# Reading the interface of a minibinder, one side chain at a time

A tryptophan stands out on one helix of the target, a putative restriction endonuclease domain-containing protein from Streptomycetaceae. Together with a run of mostly nonpolar residues on that helix and a loop near the target's N-terminus, it forms the site for a 64-residue minibinder.

Target sequence: MQSKVREPVTIRGPLPREDHLVSDEGTETDPLAKWRLAALRILRASDEFPEAVRWEASPSGLVMQASPDWEHARIVTGLRHLLEPRLPAEVVVLEGVAFLVGIGTERTPDLVVVDTRKTAEFRDGHATSASGVWMFVEVTSNSTRRVDLREKPHEFARADVPVMLTVDRQEHDVIVRFGPVDGRYTFTERVKAGASVMLPEPFDATVETGFLLDHL

Starting binder sequence: GPRELTNSEFLFVLKRIERIAADALAWSDKDRNKFEDKNDLTEDDLKLALSTVQVLIKQTEKKL

Backbone model:
Amino acid sequence: MQSKVREPVTIRGPLPREDHLVSDEGTETDPLAKWRLAALRILRASDEFPEAVRWEASPSGLVMQASPDWEHARIVTGLRHLLEPRLPAEVVVLEGVAFLVGIGTERTPDLVVVDTRKTAEFRDGHATSASGVWMFVEVTSNSTRRVDLREKPHEFARADVPVMLTVDRQEHDVIVRFGPVDGRYTFTERVKAGASVMLPEPFDATVETGFLLDHL
Amino acid sequence: GPRELTNSEFLFVLKRIERIAADALAWSDKDRNKFEDKNDLTEDDLKLALSTVQVLIKQTEKKL
């Protein structure tokens, strides 16, 4: 495997036989879920992949992602700077921490805003649930854009995360989703980068995104 | 979207999972438990990963 993989790749587990797999996905049984998480953690333990490679698990398989580029990192840093001064002392911003957000689904969002009094147990760098999370933040890249815009909102809503913020670098949008019900965010606010956007409860604050214009 | 691995790339990743799982299962209980605790794995997880990738390796080799 090349150390300079720039595009996400999917690693599939075994496909179930169609005549034998008549199960309710998303209920209590997903035979591939345990395999995906075991494989994910084994791969994370390997010294043979560069530290710049990130692994995530979803129902579609394991995803290996390259490190973010410089502009992505500048946007993430800027968002952290904007958010931290507005938070209560017990609420922190985290980077690089994985969260189990569903059966066999583990994501490492670009930023996490979480209430430290309510945070789920951490086991070697990942949280066992999204308990206490106020918001997940994702900044898109060409290779992650579809997952960030189509798959993750349903995953995060299903985990009852109150707010999801996406910076869509390709369309220059800031998208705030909230009101999670039955695996869907019921409200979406979309503004162009540079405009102000409202973060609803638990933030109840306006965030000015002018700094994004320097990085888009 | 994410590109899929070629069969050769997939085989490379599968063999890495196989080696790590097999090595851990061959360690002493003390060393294996330390590895398991550090990585949030159980012995059953290691066994599942090993048996699964061994099947996938055989299937993938047939495609080359």

All structures here are predicted, and every verdict on binding is computed from them rather than measured. Each trial makes one replacement in the reference, the best binder so far, which is initially the starting sequence. A replacement is carried forward only if it improves on that reference.

## The binder's N-terminal loop

Trial 1. Binder Arg3 rests against target Val9 and forms backbone hydrogen bonds with target Pro8 and Thr10. What does R3K do?

Result: Predicted binding is about the same. Lys3 keeps the bond to Thr10 but not the other contacts. A bond between backbones needs no particular side chain, which may explain the tolerance.

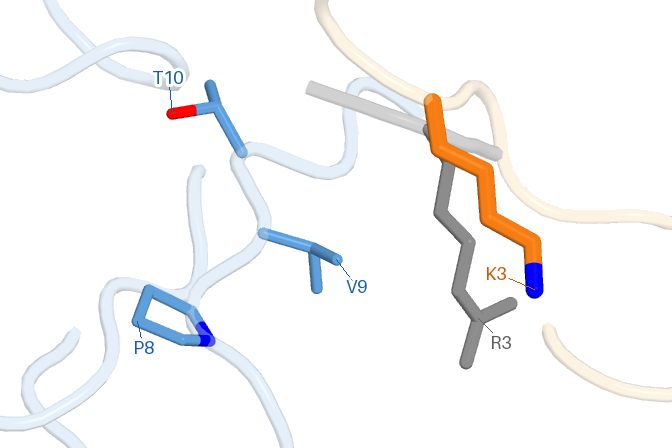
R3K beside target Pro8, Val9 and Thr10, with the old side chain in gray, the new one in orange and the target's residues in blue. Throughout, dashed lines are the polar contacts of just the one model drawn; the text goes by what most predictions agree on, which may be fewer bonds.

Trial 2. In the same loop, binder Leu5 lies against target Val9 and Ile11. How does L5F compare?

Result: This variant is a better predicted binder and becomes the reference. Phe5 keeps both contacts, adds target Thr10 and Met64, and forms a backbone hydrogen bond with Thr10. Binder Glu4 now meets target Arg12, and binder Phe12 and Val13 reach target Phe49, although Phe12 leaves target Met1. The aromatic ring probably covers this nonpolar patch more fully than leucine does.

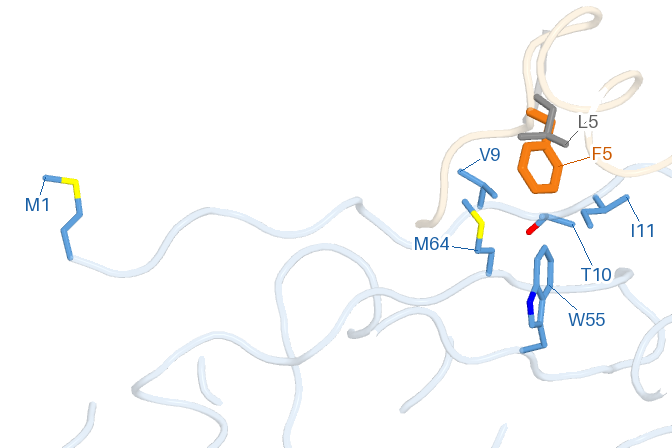
L5F with target Val9, Thr10, Ile11, Trp55 and Met64.

## The target's tryptophan helix and N-terminal loop

Trial 3. Binder Leu41, in the loop before the third helix, contacts target Ala38 and Arg41. What follows from L41Y?

Result: It is a far poorer predicted binder, and the complex cannot be modelled with confidence. With no reliable contacts to inspect, one can only infer that a long, rigid ring fits badly where leucine lies against the target helix.

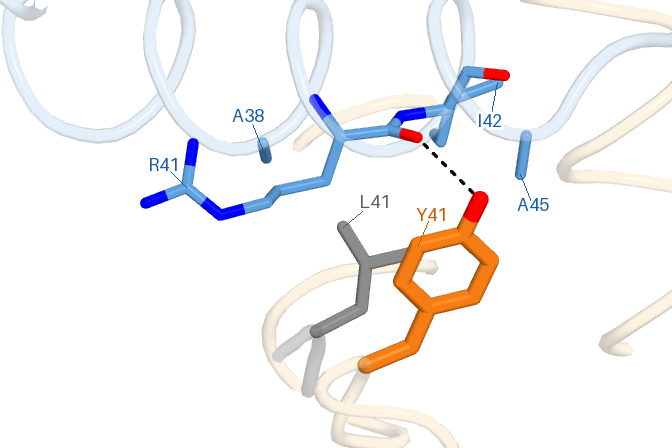
L41Y near target Ala38, Arg41, Ile42 and Ala45.

Trial 4. On the binder's third helix, Leu48 leans on target Lys34 and Trp35. What is the effect of L48G?

Result: The replacement gives a poorer predicted binder. Gly48 only grazes Trp35, and binder Phe5 loses its backbone bond to target Thr10. Removing the side chain likely costs nonpolar contact, and glycine may also loosen the helix.

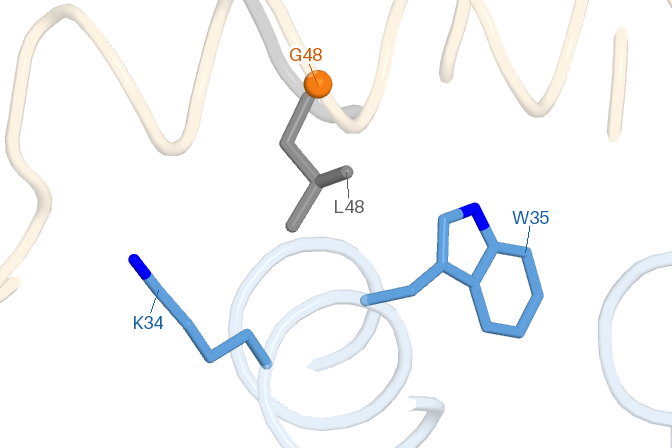
L48G next to target Lys34 and Trp35.

Trial 5. Two turns further along, binder Leu56 touches target Pro14 and Trp35. How does L56Y fare?

Result: The prediction is essentially level with the reference. Tyr56 stays on Trp35 and trades Pro14 for target Pro16. Binder Val53 also reaches Trp35, while binder Glu4 leaves target Arg12. The ring seems to do much the same job as leucine.

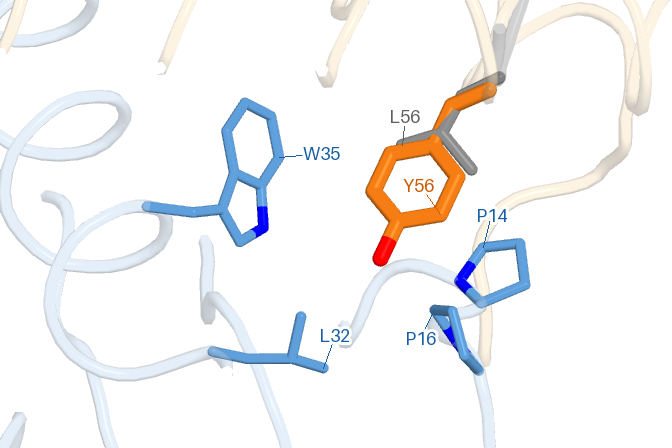
L56Y among target Pro14, Pro16, Leu32 and Trp35.

Trial 6. Back in the binder's N-terminal loop, Glu4 sits against target Arg12. What happens with E4Y?

Result: The variant is a comparable predicted binder. Tyr4 still meets Arg12, which gains backbone bonds with binder Arg3 and Phe5, and Arg3 reaches target Ile11. In exchange, Phe5 loses target Val9 and its bond to target Thr10, and binder Phe10 leaves Ile11. The two loops appear to pair differently, with gains and losses roughly cancelling.

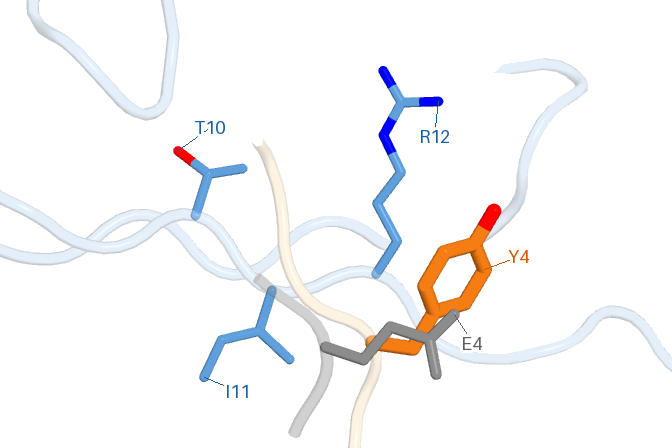
E4Y alongside target Thr10, Ile11 and Arg12.

Trial 7. The reference still has Leu41 against target Ala38 and Arg41. What does L41H bring?

Result: Histidine makes a far poorer predicted binder, with no dependable placement on the target. It is close to leucine in size, so bulk alone is an unlikely explanation. Its polarity and flat shape may matter too.

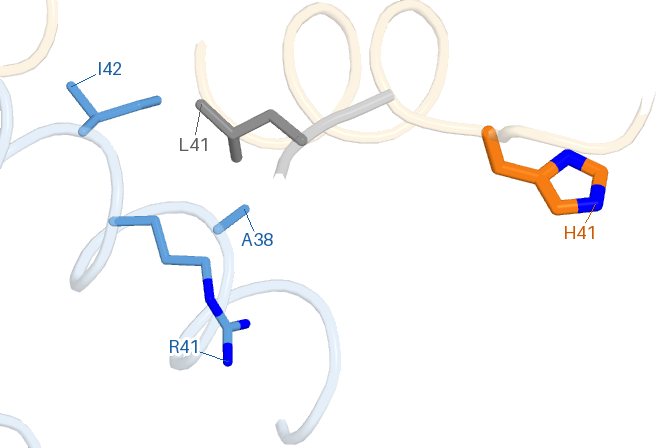
L41H laid onto the reference's pose, with target Ala38, Arg41 and Ile42.

Trial 8. L41R puts a flexible, charged side chain where binder Leu41 meets target Ala38 and Arg41. How does it compare?

Result: This too is a far poorer predicted binder, and its position is uncertain. A positive charge near target Arg41 may be unfavorable. Taken together, tyrosine, histidine and arginine suggest that this spot calls for a compact aliphatic side chain.

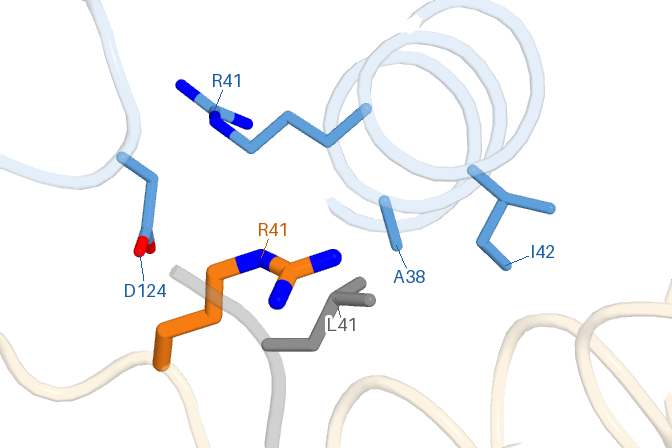
L41R with target Ala38, Arg41, Ile42 and Asp124.

Trial 9. Binder Thr52, in the third helix, lies on target Trp35. What comes of T52Y?

Result: The variant is a poorer predicted binder. Tyr52 keeps Trp35 and extends to target Pro16, Pro31 and Leu32, while binder Val13 loses target Phe49. The added contacts do not explain the decline, though fitting the ring may shift the binder at a cost elsewhere.

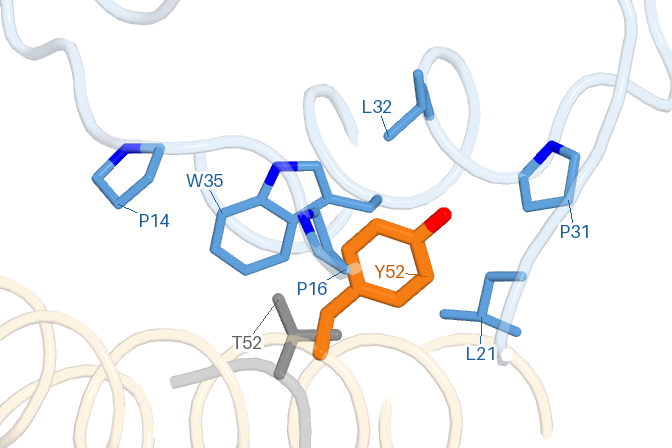
T52Y amid target Pro16, Pro31, Leu32 and Trp35.

Trial 10. Earlier in that helix, binder Leu46 touches target Ile42. Where does L46I leave the design?

Result: Predicted binding hardly changes. Ile46 has no consistent partner on the target, and binder Val13 again loses target Phe49. Neither lost contact seems essential, which cautions against blaming the T52Y outcome on Val13 alone.

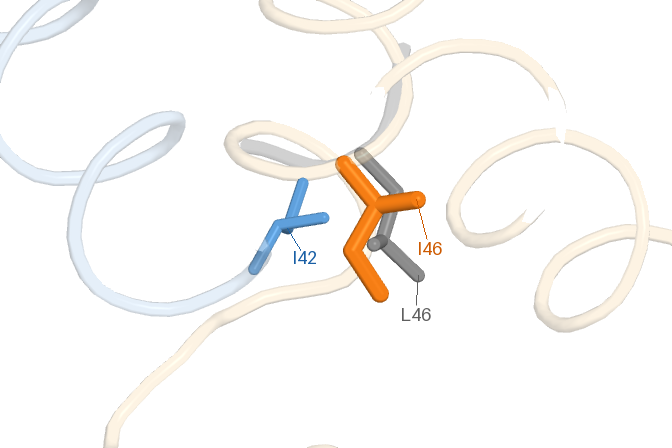
L46I and target Ile42.

Trial 11. Ala21, on the binder's first helix, only brushes target Ile42. What does A21W do?

Result: It produces a far poorer predicted binder that has no reliable bound arrangement. A residue with little target contact need not have free space around it, and tryptophan probably crowds either the target helix or the binder's own core.

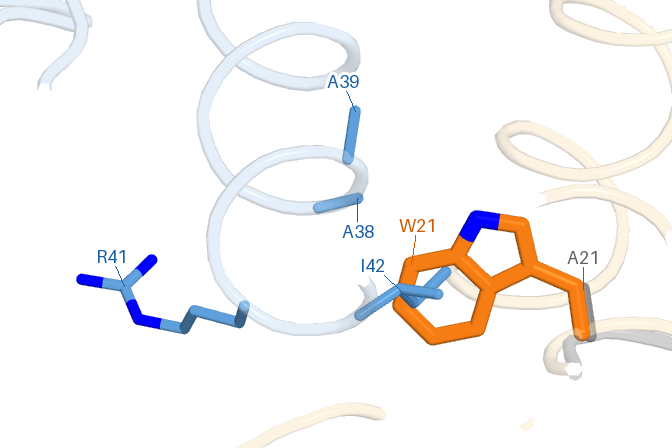
A21W superimposed on the reference's pose, with target Ala38, Ala39, Arg41 and Ile42.

Trial 12. Binder Leu56 spans target Pro14 and Trp35 in the reference. What is the outcome of L56R?

Result: With arginine, the design is a poorer predicted binder. Arg56 moves to target Leu15 and Pro16, and binder Val13 loses target Phe49 and Trp55. Since leucine and tyrosine both reach Trp35 and arginine does not, covering that tryptophan may be this position's main role.

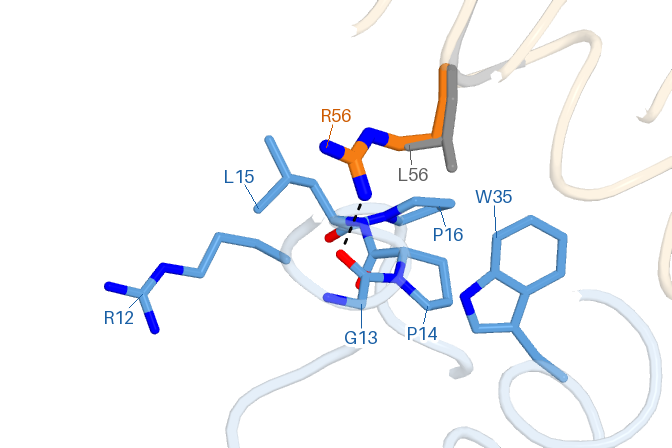
L56R near target Pro14, Leu15, Pro16 and Trp35.

## The binder's helices and adjoining loop

Trial 13. On the binder's first helix, Arg16 lies against target Glu48 and forms a salt bridge with it. How does R16V fare?

Result: The variant is a better predicted binder, so the reference now carries both L5F and R16V. Val16 touches target Glu48 and Phe49, while the salt bridge is gone, as is the backbone bond from binder Phe5 to target Thr10. Exposed salt bridges often contribute little because water competes for both charges, so nonpolar contact with Phe49 is plausibly worth more.

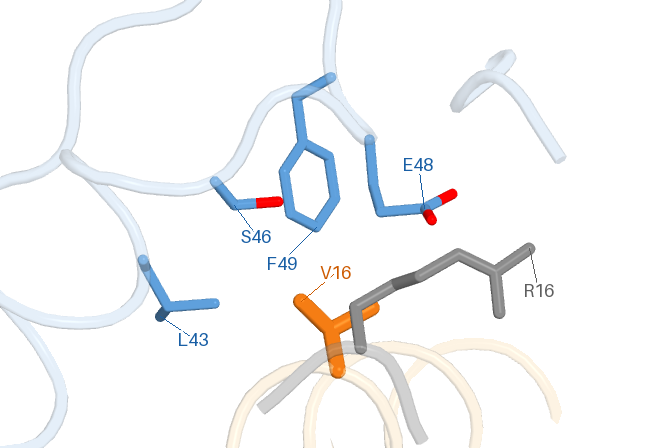
R16V with target Leu43, Ser46, Glu48 and Phe49.

Trial 14. Binder Ala21 still makes only glancing contact with target Ile42. What happens with A21M?

Result: Methionine yields a far poorer predicted binder, and no trustworthy complex emerges. A flexible chain fares as badly as the rigid tryptophan, which suggests there is room here only for something small.

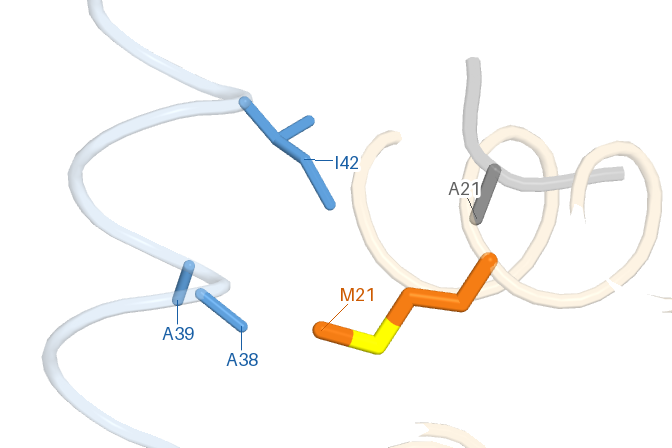
A21M beside target Ala38, Ala39 and Ile42.

Trial 15. Binder Arg3 now touches target Val9 and bonds through its backbone to target Thr10. What is the effect of R3G?

Result: It is neither a better nor a poorer predicted binder. Gly3 makes a backbone bond with target Arg12 instead, and binder Phe10 gains target Gly13. As with lysine, the main chain appears to matter more than the side chain.

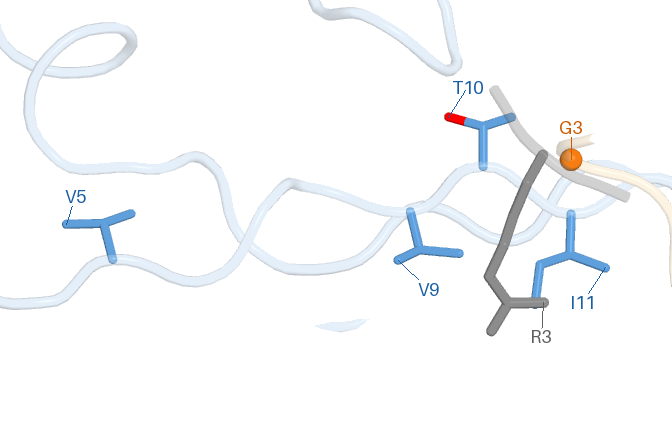
R3G alongside target Val5, Val9, Thr10 and Ile11.

Trial 16. Near the start of the binder's third helix, Asp45 rests on target Ala38. What follows from D45Y?

Result: The design is a far poorer predicted binder and cannot be confidently placed. Alanine allows a close approach, so tyrosine may simply not fit. Losing an aspartate that could stabilize the start of the helix is another possible cause.

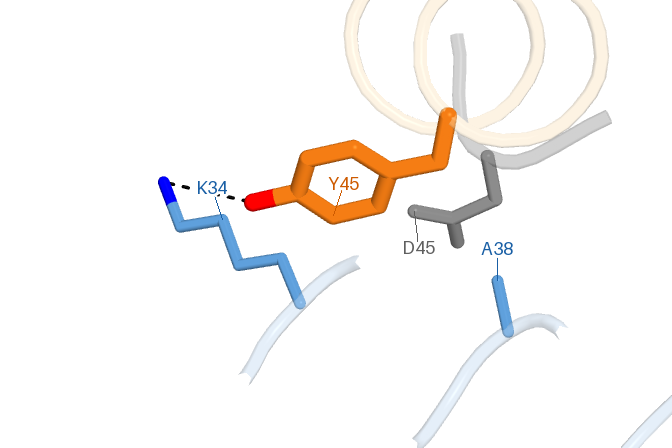
D45Y next to target Lys34 and Ala38.

Trial 17. Lys38, on the binder's second helix, has no consistent contact with the target. How does K38L compare?

Result: This is a poorer predicted binder. Binder Leu38 reaches target Arg41, Ile42 and Ala45, binder Phe10 gains target Gly13, and binder Asp40 touches and hydrogen bonds with target Asp124. However, binder Phe35 loses Ala45 and binder Leu46 loses Ile42. The leucine may be displacing neighbors that already fit the target helix well.

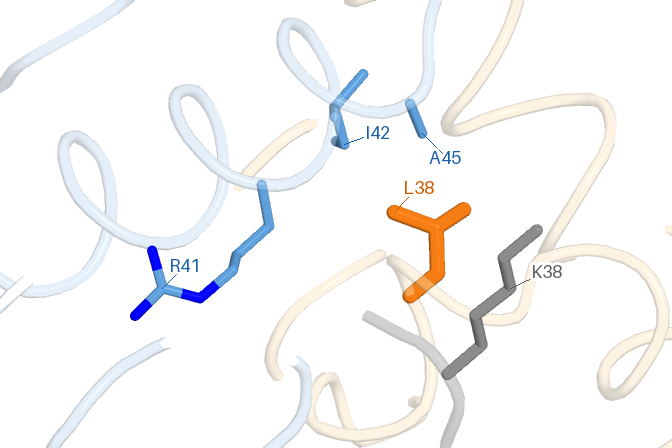
K38L with the old binder laid onto the new pose, showing target Arg41, Ile42 and Ala45.

Trial 18. Phe10, on the binder's first helix, lies against target Ile11. What does F10Y do?

Result: The two are about equal as predicted binders. Tyr10 keeps the Ile11 contact, so the ring probably does the work and the hydroxyl adds little.

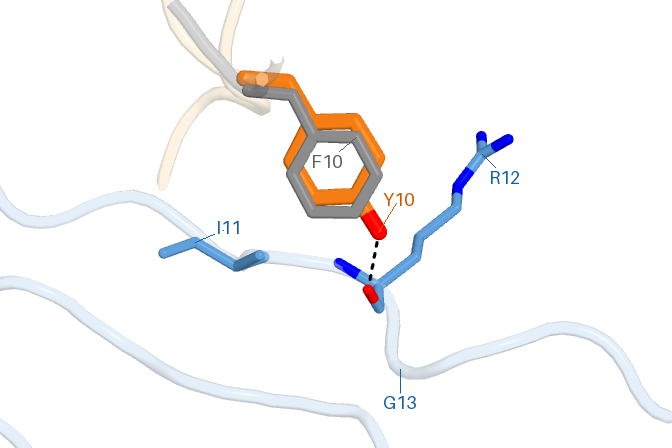
F10Y near target Ile11, Arg12 and Gly13.

## The interface as a whole

The best design overall carries L5F and R16V. It is a far better predicted binder than the starting sequence, and its interface is modelled with confidence.

Final binder sequence: GPREFTNSEFLFVLKVIERIAADALAWSDKDRNKFEDKNDLTEDDLKLALSTVQVLIKQTEKKL

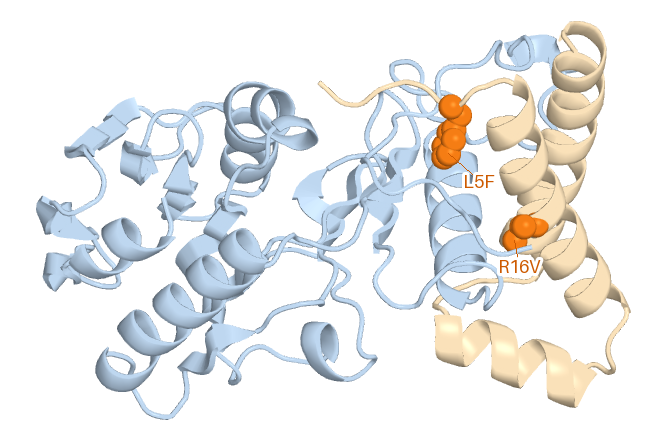
The final complex, with the target in pale blue, the binder in pale orange and the side chains changed by L5F and R16V as orange spheres.

The predictions favor a largely nonpolar, closely fitted interface. At binder position 5, phenylalanine is preferred to leucine and lies against target Val9, Ile11, Trp55 and Met64. At position 16, valine beside target Phe49 is preferred to arginine, while binder Arg19 still supplies a salt bridge to target Glu48. Binder Ile17 and Ile20 also cover target Ile42, though no trial tests them.

Along the target helix, the predictions favor keeping binder Leu41 and Asp45 against target Ala38, and a small alanine at binder position 21. Target Trp35 is well served by binder Leu48, the modest Thr52, and leucine or tyrosine at 56. Binder positions 3, 4, 10 and 46 accept the replacements tried, without gain.

The binder changes to avoid, by these predictions, are rings or positive charge at 41, bulky side chains at 21, 45 and 52, glycine at 48, arginine at 56 and leucine at 38. Extra contacts seem to help only where the new side chain fits without disturbing the packing around it.